Fitting a nanobody to a DUF1289 protein

How does a binder grip a surface that is partly oily and heavily charged? On this DUF1289 domain-containing protein from Azospirillaceae, the site combines a helical face, where valines and alanine lie among arginines and acidic residues, with a glycine-rich loop. Burying nonpolar surface is generally favorable, but any polar group covered along the way needs a partner to replace its water.

Target sequence: MKASADTSSPCVKRCGFEGGLCRGCLRTRAEVKGWKQLPDERKAEINARVRTEIAAVAGVREMRKLDKRIRKLEAKLEALRDKRAAIAGTSADARIRLVAG

Starting nanobody: QVQLVETGGGLVQAGGSLRLSCAASGNIDYITIRGWYRQAPGKQRELVAAIALTGFAVYADSVQGRFTISRDNAKNAVYLQMNSLTPEDTAVYFCNAPRFYDGDHDGLAEYWGQGTQVTVSS

The predicted pose of the binder on its target:
């Protein structure tokens, strides 16, 4: 028994073809313009390709979010280390002055 | 913020080959569609090829079968292998990273290189 092919339009209403592919649905201009006339087999092939690209894009987005969070945490860590070092230096200086006096 | 730099242009005899490279610098890890455009003197800039994140590529009819776009995602680099060149391929070639809708940001910046000259002599 064959599974039903995915023939639904992947349009997200964010059309733009500045890079040769729709920036929203990742179809070519020809694919978008001629969609209704395409046989179901062709629609399913295009949708499988688009699904694969969308999954890859989701992976890149997740990596970007993680990198942003990592950079924020690294900045916080460095600031805390600087603060700790400044307190330690002040305490050492105060001890030295007391011994001298 | 982001710079695209083309290399590999030059003078070549008809029937010859060139390979263009587009290096990206800056925070470009999320730019997923990359492309090549060209502009000959007195003509409008035209799309040559574009490539999606996983390697699906589209080509202008005039270069189909002769040019191959590819990308190396680890190096943030895009390449254009140009074979069987003719004088009609003479142009300044620009690499490009167009706007991309990622569900969160509409209107992400579009980036262009400064271009590299390709000249094909008869």
């Amino acid at each position: 028994m064959k599974a039903s092919a995915d023939t639904s339009s992947p349009c997200v209403k964010r059309c733009g073809f500045e890079g040769g592919l729709c920036r929203g649905c990742l179809r070519t201009r020809a694919e978008v313009k001629g969609w209704k006339q395409l046989p179901d087999e062709r629609k399913a092939e295009i949708n499988a390709r688009v699904r694969t690209e969308i999954a890859a894009v989701a992976g890149v987005r997740e990596m970007r979010k993680l990198d942003k969070r990592i950079r924020k945490l690294e900045a916080k860590l460095e600031a805390l280390r600087d603060k700790r070092a400044a307190i330690a230096g002040t305490s050492a200086d105060a001890r030295i002055r007391l011994v001298a006096g | 913020q982001v710079q695209l730099v083309e290399t590999g242009g030059g003078l070549v005899q008809a029937g010859g080959s060139l390979r263009l490279s587009c290096a990206a610098s800056g925070n470009i890890d999320y730019i997923t569609i990359r492309g090549w455009y060209r502009q000959a003197p007195g003509k409008q800039r035209e799309l040559v090829a574009a490539i999606a994140l996983t390697g699906f590529a589209v080509y202008a009819d005039s270069v189909q079968g002769r040019f191959t776009i590819s990308r190396d995602n680890a190096k943030n680099a895009v390449y254009l292998q140009m074979n069987s060149l003719t004088p009609e391929d003479t142009a300044v070639y620009f690499c490009n990273a167009p706007r991309f809708y990622d569900g969160d940001h509409d209107g992400l910046a579009e980036y262009w290189g400064q271009g590299t000259q390709v000249t094909v002599s008869s």

All structures and binding effects here come from computation, and none is measured. Numbering runs sequentially along each chain, with no antibody scheme. Swaps are always in the binder, and each variant is compared with the parent sequence, the best design up to that point.

At the start, the binder's CDR2 loop spans the site. Its Leu53 and Thr54 hydrogen-bond to target Glu53, and its Phe56 lies against target Leu21, Thr28 and Arg49. CDR1 and CDR3 add contacts nearby.

True or false: Thr32Ile + Ala52Thr + Val58Leu + Tyr101Pro makes the nanobody a weaker predicted binder.

Result: False, it is predicted to be stronger. The pose shifts, and binder Ile32 meets target Val57 where threonine had no steady partner. Binder Thr52 adds a hydrogen bond to target Glu53 that alanine's side chain cannot make, and the longer Leu58 reaches target Leu21 as well as Gly20. Any of these may help, and all four swaps enter the parent sequence.

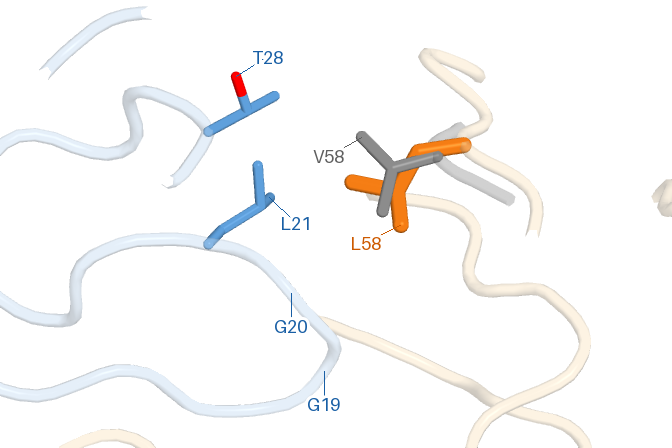
Val58Leu beside target Gly20 and Leu21, with the old side chain gray, the new one orange and target residues blue. Here and below, any dashes link polar atoms that lie close in one sampled model; the discussion ignores those that don't recur across predictions.

True or false: Pro101Tyr + Gly103Asp + His105Asp + Glu110Ser strengthens predicted binding.

Result: False; it is essentially unchanged. Binder Asp103 gains a salt bridge to target Arg61, and Ser110 replaces a like-charge encounter with target Glu18 by a hydrogen bond. Position 101, however, leaves target Arg23. The changes may cancel, and the parent stays.

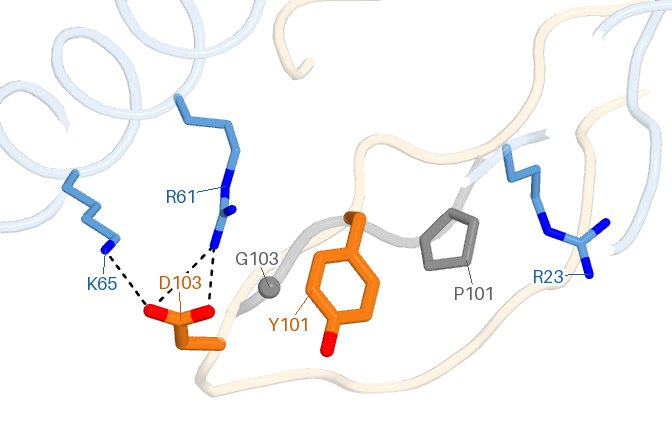
Pro101Tyr and Gly103Asp with target Arg23, Arg61 and Lys65.

What happens to modelled binding if we go with Arg99Lys + Asp104Glu?

Result: Very little, so the parent stays. Both swaps conserve charge. Binder position 104 gives up its salt bridge to target Lys65 and merely brushes Lys68, which suggests that the bridge contributes little.

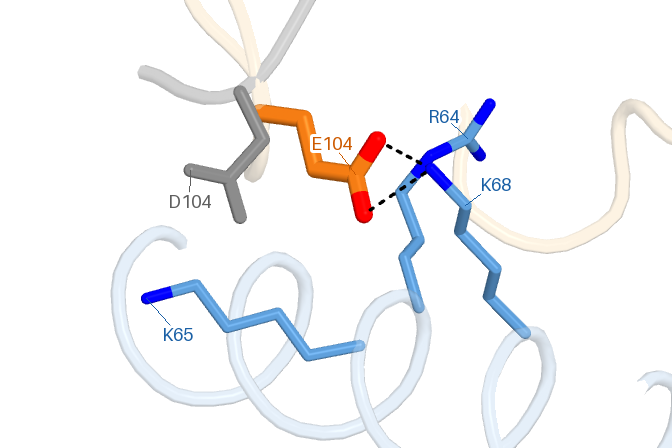
Asp104Glu near target Arg64, Lys65 and Lys68.

For predicted binding, is the Thr52Lys + Pro98Gln + Asp104Trp + His105Trp variant an upgrade or a downgrade?

Result: A downgrade, and it is dropped. The pose moves and the tryptophans find target Arg23, Gly24 and Leu26. But binder position 52 loses its hydrogen bond to target Glu53, and position 98 loses target Glu18. The added aromatic surface apparently cannot compensate for the other changes.

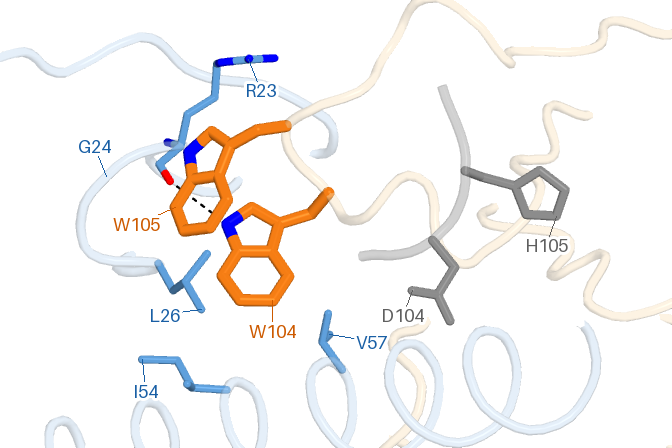
Asp104Trp and His105Trp near target Arg23, Gly24 and Leu26, with the old binder laid onto the new pose.

Describe the change in predicted affinity resulting from Asp29Ala + Phe100Leu.

Result: Predicted affinity rises, and both swaps are kept. Binder Phe100 lay against target Glu18, Arg23 and Leu26; the leucine instead meets Val57, a natural aliphatic partner. Binder Ala29 only skims target Val60. As the pose shifts, the binder's framework residues Tyr37 and Leu47 engage target Gly19, so the gain may lie in the overall seating.

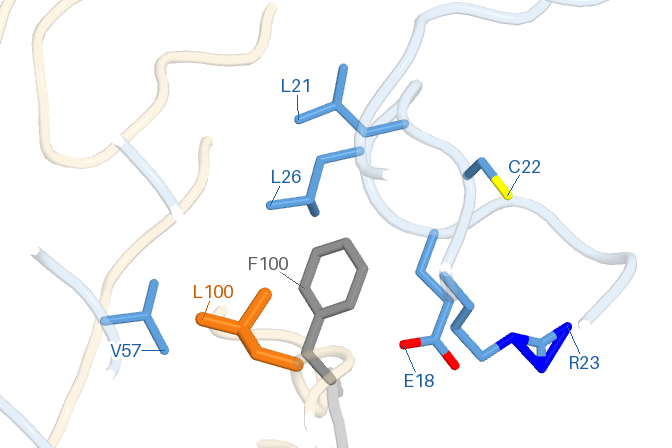
Phe100Leu among target Glu18, Arg23, Leu26 and Val57.

True or false: Arg34His + Thr54Tyr + Pro98His + Asp102Gln weakens predicted binding.

Result: True, severely, and the variant is discarded. No reliable complex emerges, so there are no new contacts to read. In the parent, binder Thr54 hydrogen-bonds to target Glu53 through both side chain and backbone. A bulky tyrosine may not fit there, though the other swaps could contribute.

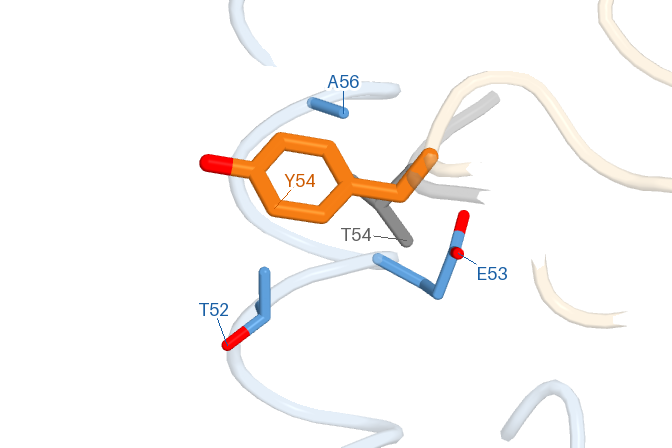
Thr54Tyr beside target Thr52, Glu53 and Ala56.

True or false: Leu53Ile + Pro101Tyr + Asp102Ser + Asp106Gly improves computed binding.

Result: False; it gets much weaker, and the parent stands. Binder Ile53 loses leucine's backbone hydrogen bond to target Glu53 and only grazes the helix, perhaps because it branches closer to the backbone. Binder Gly106 also forfeits a salt bridge to target Arg64, while Tyr101 moves to target Arg14 and Gly24.

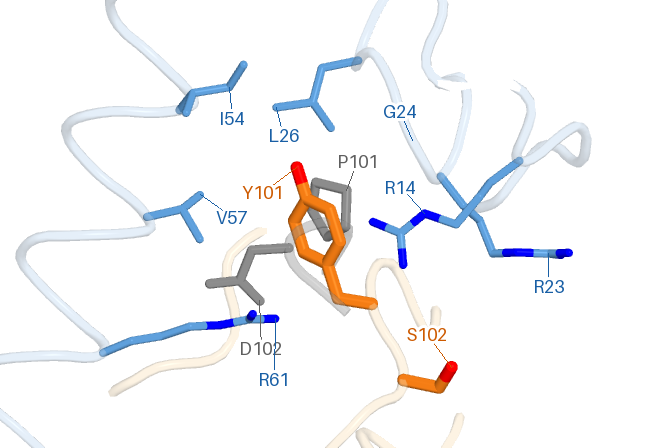
Pro101Tyr and Asp102Ser with target Arg14, Gly24, Leu26 and Arg61.

What happens to predicted binding with Leu53Ile + Phe56Leu + Arg99Ser + Leu100Pro?

Result: It falls sharply, and the variant is rejected. The model cannot place this binder with confidence. Three swaps stay nonpolar but reshape binder side chains that had fitted target Ala56, Thr28, Arg49 and Val57, hinting that oiliness alone is not enough.

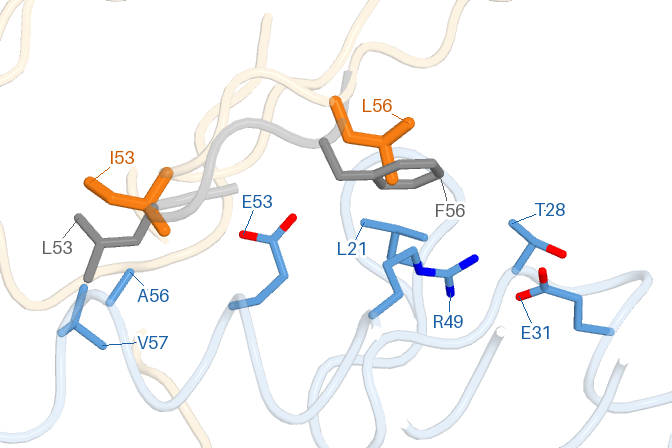
Leu53Ile and Phe56Leu near target Thr28, Arg49, Glu53 and Ala56.

Is Ile33Lys + Ala57Arg + Pro98Glu + Arg99Glu an upgrade or a downgrade for modelled binding?

Result: An upgrade, and all four swaps join the parent. Binder position 33, previously without a steady contact, now lays its lysine against target Leu21 and hydrogen-bonds to the backbone of Gly19. The other new residues make little or no contact, although the glutamates may suit this arginine-rich target. The pose also shifts, bringing binder Tyr30 against target Val60 and Met63 with a hydrogen bond to Asp67.

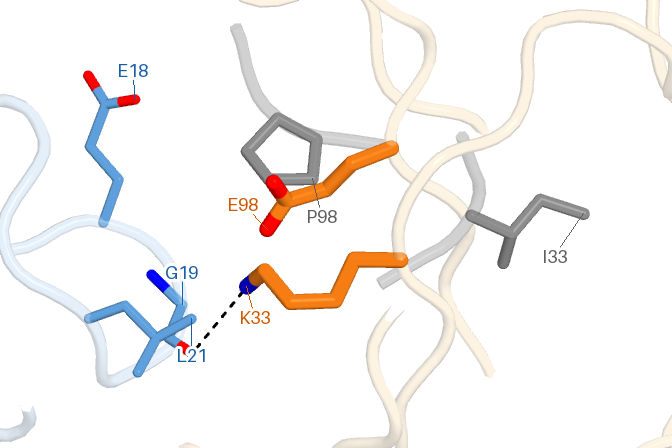
Ile33Lys and Pro98Glu beside target Glu18, Gly19 and Leu21.

How does predicted affinity respond to Lys33Arg + Ala50Val + Pro101Trp + Asp106Leu?

Result: It holds steady, and the parent is retained. Binder Arg33 keeps target Leu21 but loses the bond to Gly19, which binder Val50 now rests against. Binder Trp101 lacks proline's backbone bond to target Arg64, while Glu99 gains a salt bridge to that arginine. Neither lost bond seems indispensable.

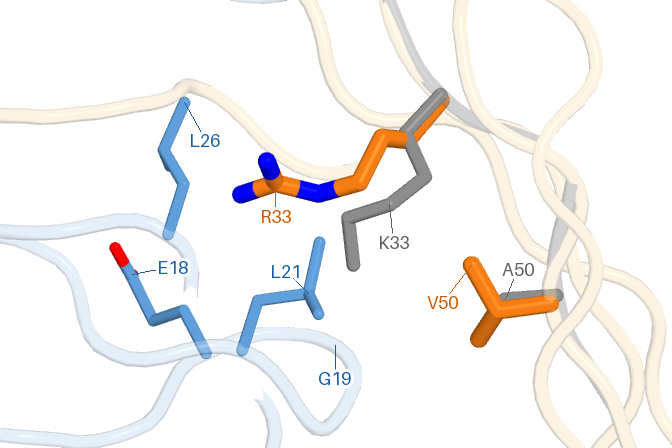
Lys33Arg and Ala50Val near target Gly19 and Leu21.

True or false: Thr54Lys + Phe56Asp + Asp102Glu + Leu108Lys lowers predicted affinity.

Result: True, so the variant is set aside. Binder Lys54 keeps the backbone bond to target Glu53 but loses threonine's side-chain bond. Binder Asp56 lets go of target Thr28 and puts a negative charge near Glu53. An added salt bridge from binder Glu102 to target Arg64 does not rescue it.

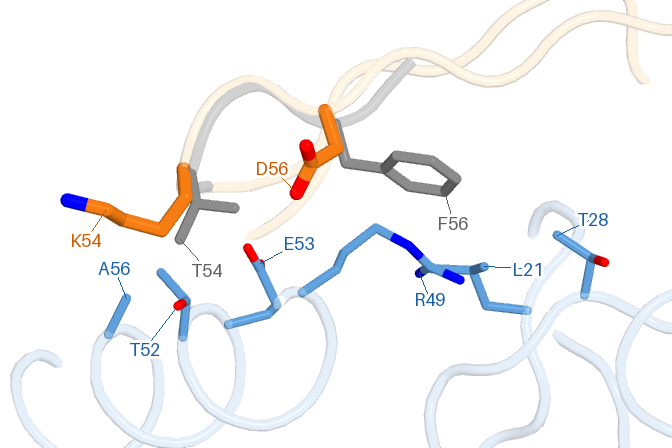
Thr54Lys and Phe56Asp with target Thr28, Arg49 and Glu53.

True or false: Lys33Tyr + Leu100Glu + Asp106Trp + Leu108Tyr strengthens modelled binding.

Result: False; it scarcely moves, and the parent stays. Binder Tyr33 preserves the bond to the backbone of target Gly19. Binder Glu100 still lies along target Val60 and Arg61 and adds a salt bridge to Arg64, which may offset the cost of placing a charge there. Binder Tyr108 reaches target Arg23.

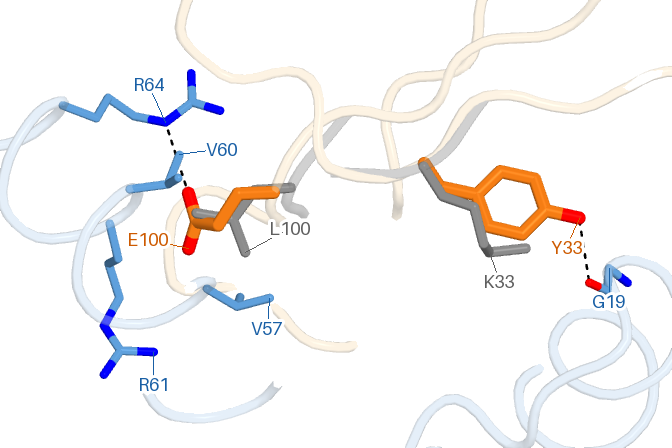
Leu100Glu and Lys33Tyr with target Gly19, Val60, Arg61 and Arg64, with the old binder laid onto the new pose.

What happens to computed binding if we choose Asp102Ile + Leu108Ile?

Result: It is roughly unchanged, and neither swap is kept. Binder Ile102 still touches target Arg64 but cannot pair with Lys68. Binder Ile108 settles against target Glu18, and Glu99 pairs with target Arg64. The lost salt bridge appears replaceable.

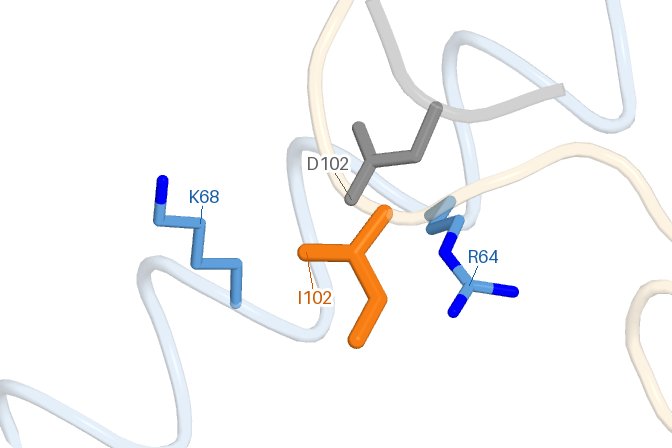
Asp102Ile beside target Arg64 and Lys68.

For predicted binding, is Thr52Tyr + Pro101Ile a step up or a step down?

Result: Neither; it is a sideways move, leaving the parent in place. Binder Tyr52 trades the hydrogen bond to target Glu53 for one to the backbone of Leu21, and leans on that leucine too. This may be an even exchange. Binder Ile101 loses the backbone bond to target Arg64.

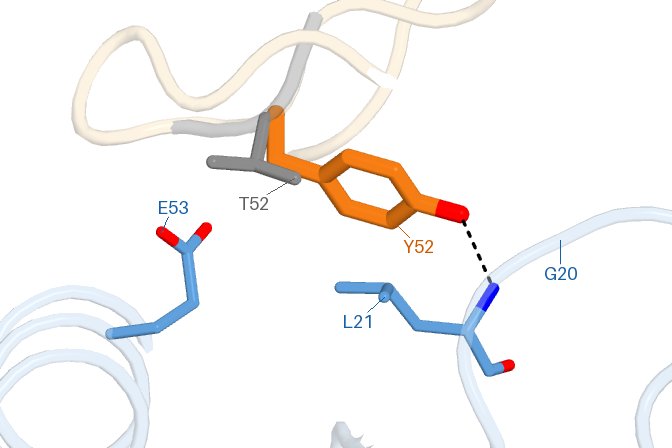
Thr52Tyr with target Gly20, Leu21 and Glu53.

Describe the effect of Ala50Phe + Thr54Asn + Phe56Leu + Leu108Gly on predicted affinity.

Result: It falls steeply, and the variant is dropped. Binder Asn54 bonds to the backbone of target Thr52 instead of to Glu53, and neighboring binder Leu53 loses its Glu53 bond too. Binder Leu56 exchanges target Thr28 for Leu21. Although binder Phe50 covers target Gly19 and Leu21, CDR2 seems to have lost its polar anchor.

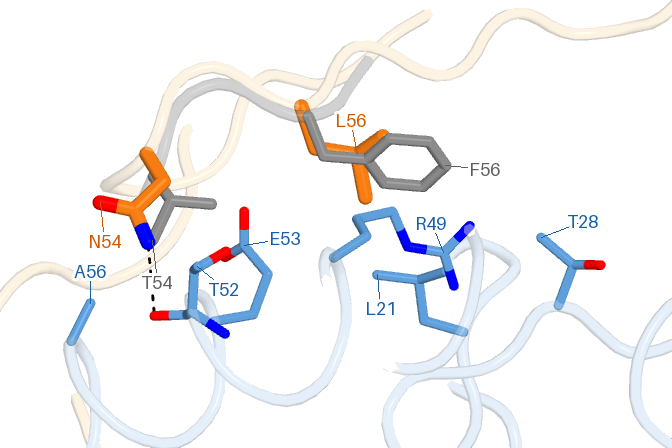
Thr54Asn and Phe56Leu near target Thr28, Arg49, Thr52 and Glu53.

True or false: Tyr30Asp + Phe56Val + Leu58Val + Pro101Leu makes a weaker predicted binder.

Result: True, and the parent stands. Binder Asp30 forms a salt bridge with target Arg64 but abandons Val60, Met63 and Asp67. Binder Val56 no longer reaches target Thr28. Positions 58 and 101 keep their contacts, making the missing aromatic rings the likelier cause.

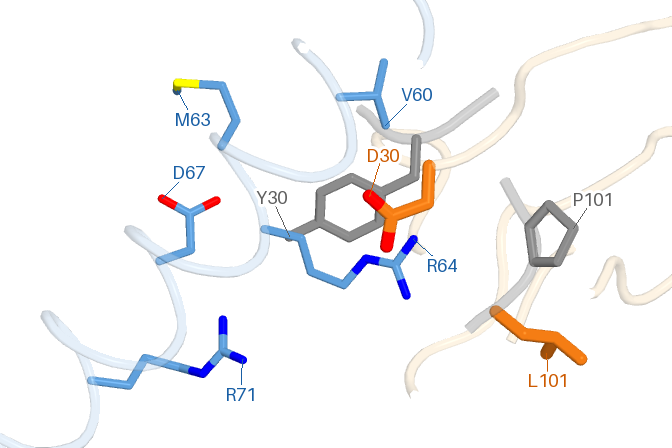
Tyr30Asp and Pro101Leu with target Val60, Met63, Arg64 and Asp67.

True or false: Leu53Ala + Phe56Ile tightens predicted binding.

Result: False; it gets far weaker, and both swaps are rejected. Binder Leu53 covered target Ala56, Val57 and Val60, whereas alanine hardly reaches the helix and loses the backbone bond to target Glu53. Binder Ile56 keeps target Arg49 but not Thr28. Both smaller side chains probably leave the fit loose.

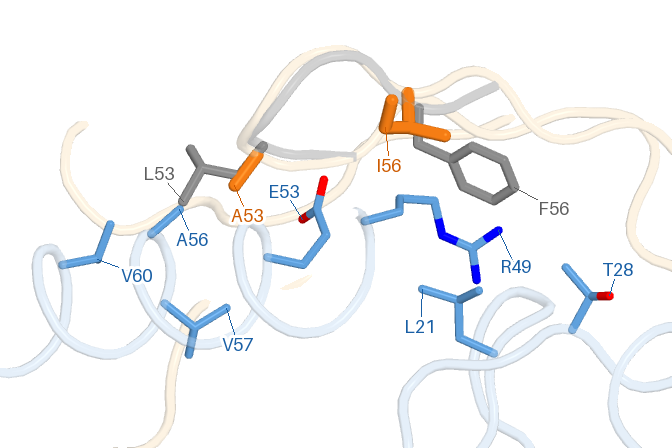
Leu53Ala and Phe56Ile with target Thr28, Arg49, Ala56, Val57 and Val60.

What happens to modelled binding if we go with Tyr30Asn + Leu53Ser?

Result: It drops sharply, with no dependable bound arrangement, and the parent stays. Both original binder residues shield the nonpolar patch around target Val60. Small polar replacements would be expected to cover it poorly.

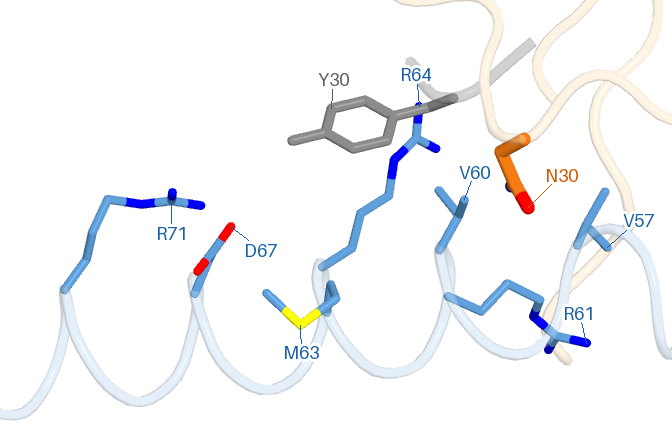
Tyr30Asn near target Val60, Met63, Arg64 and Asp67.

Is Phe56Glu + Leu100Asn an upgrade or a downgrade for predicted binding?

Result: A large downgrade, and it is not kept. Binder Glu56 touches target Arg49 without forming a salt bridge and loses Thr28. Binder Asn100 leaves target Val60, Arg61 and Arg64 for Val57. Since position 100 tolerated glutamate earlier, the lost phenylalanine is the stronger suspect, though the swaps are not separated.

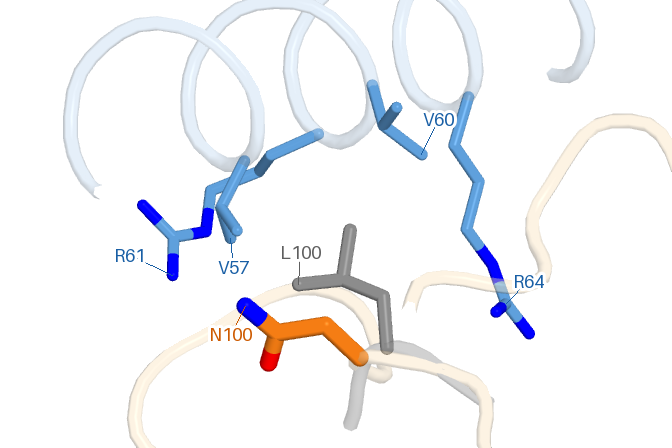
Leu100Asn among target Val57, Val60, Arg61 and Arg64.

The best design overall is the parent completed by Ile33Lys + Ala57Arg + Pro98Glu + Arg99Glu. It is predicted to bind far better than the starting nanobody, with moderate confidence in the modelled interface.

Final sequence: QVQLVETGGGLVQAGGSLRLSCAASGNIAYIIKRGWYRQAPGKQRELVAAITLTGFRLYADSVQGRFTISRDNAKNAVYLQMNSLTPEDTAVYFCNAEELPDGDHDGLAEYWGQGTQVTVSS

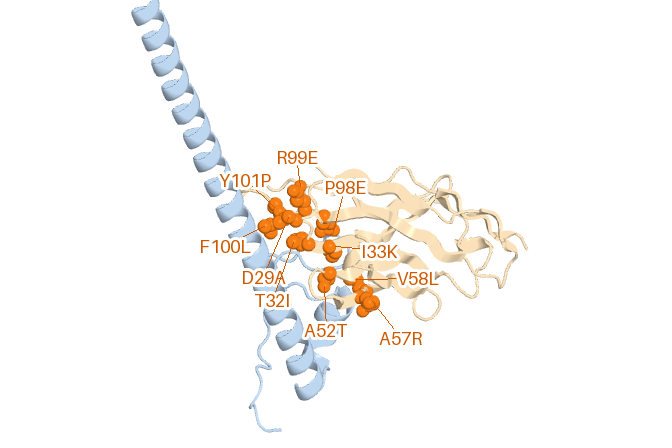
The whole final complex, with the target pale blue, the binder pale orange and side chains that differ from the start as orange spheres.

What does this target want? Every variant combines swaps, so the role of each position is an inference. The predictions favor a precisely fitted CDR2: leucine at binder position 53 over target Ala56, Val57 and Val60, threonine at 54 hydrogen-bonding to target Glu53, and phenylalanine at 56 against target Thr28 and Arg49. Every variant that replaces one of these fares worse, even with a chemically similar residue.

Around that core, the predictions favor binder Tyr30 and Ile32 by target Val60, and binder Leu58 on target Gly20 and Leu21. Binder position 33 suits a long side chain that reaches the same loop, whether lysine, arginine or tyrosine. Position 52 accepts threonine or tyrosine, each with a hydrogen bond, and position 100 accepts leucine or glutamate along the helix. Much of the remaining CDR3 is forgiving. Avoid shrinking the side chains at binder positions 30, 53 and 56, placing an acid at 56, or giving up close nonpolar contact for a peripheral salt bridge.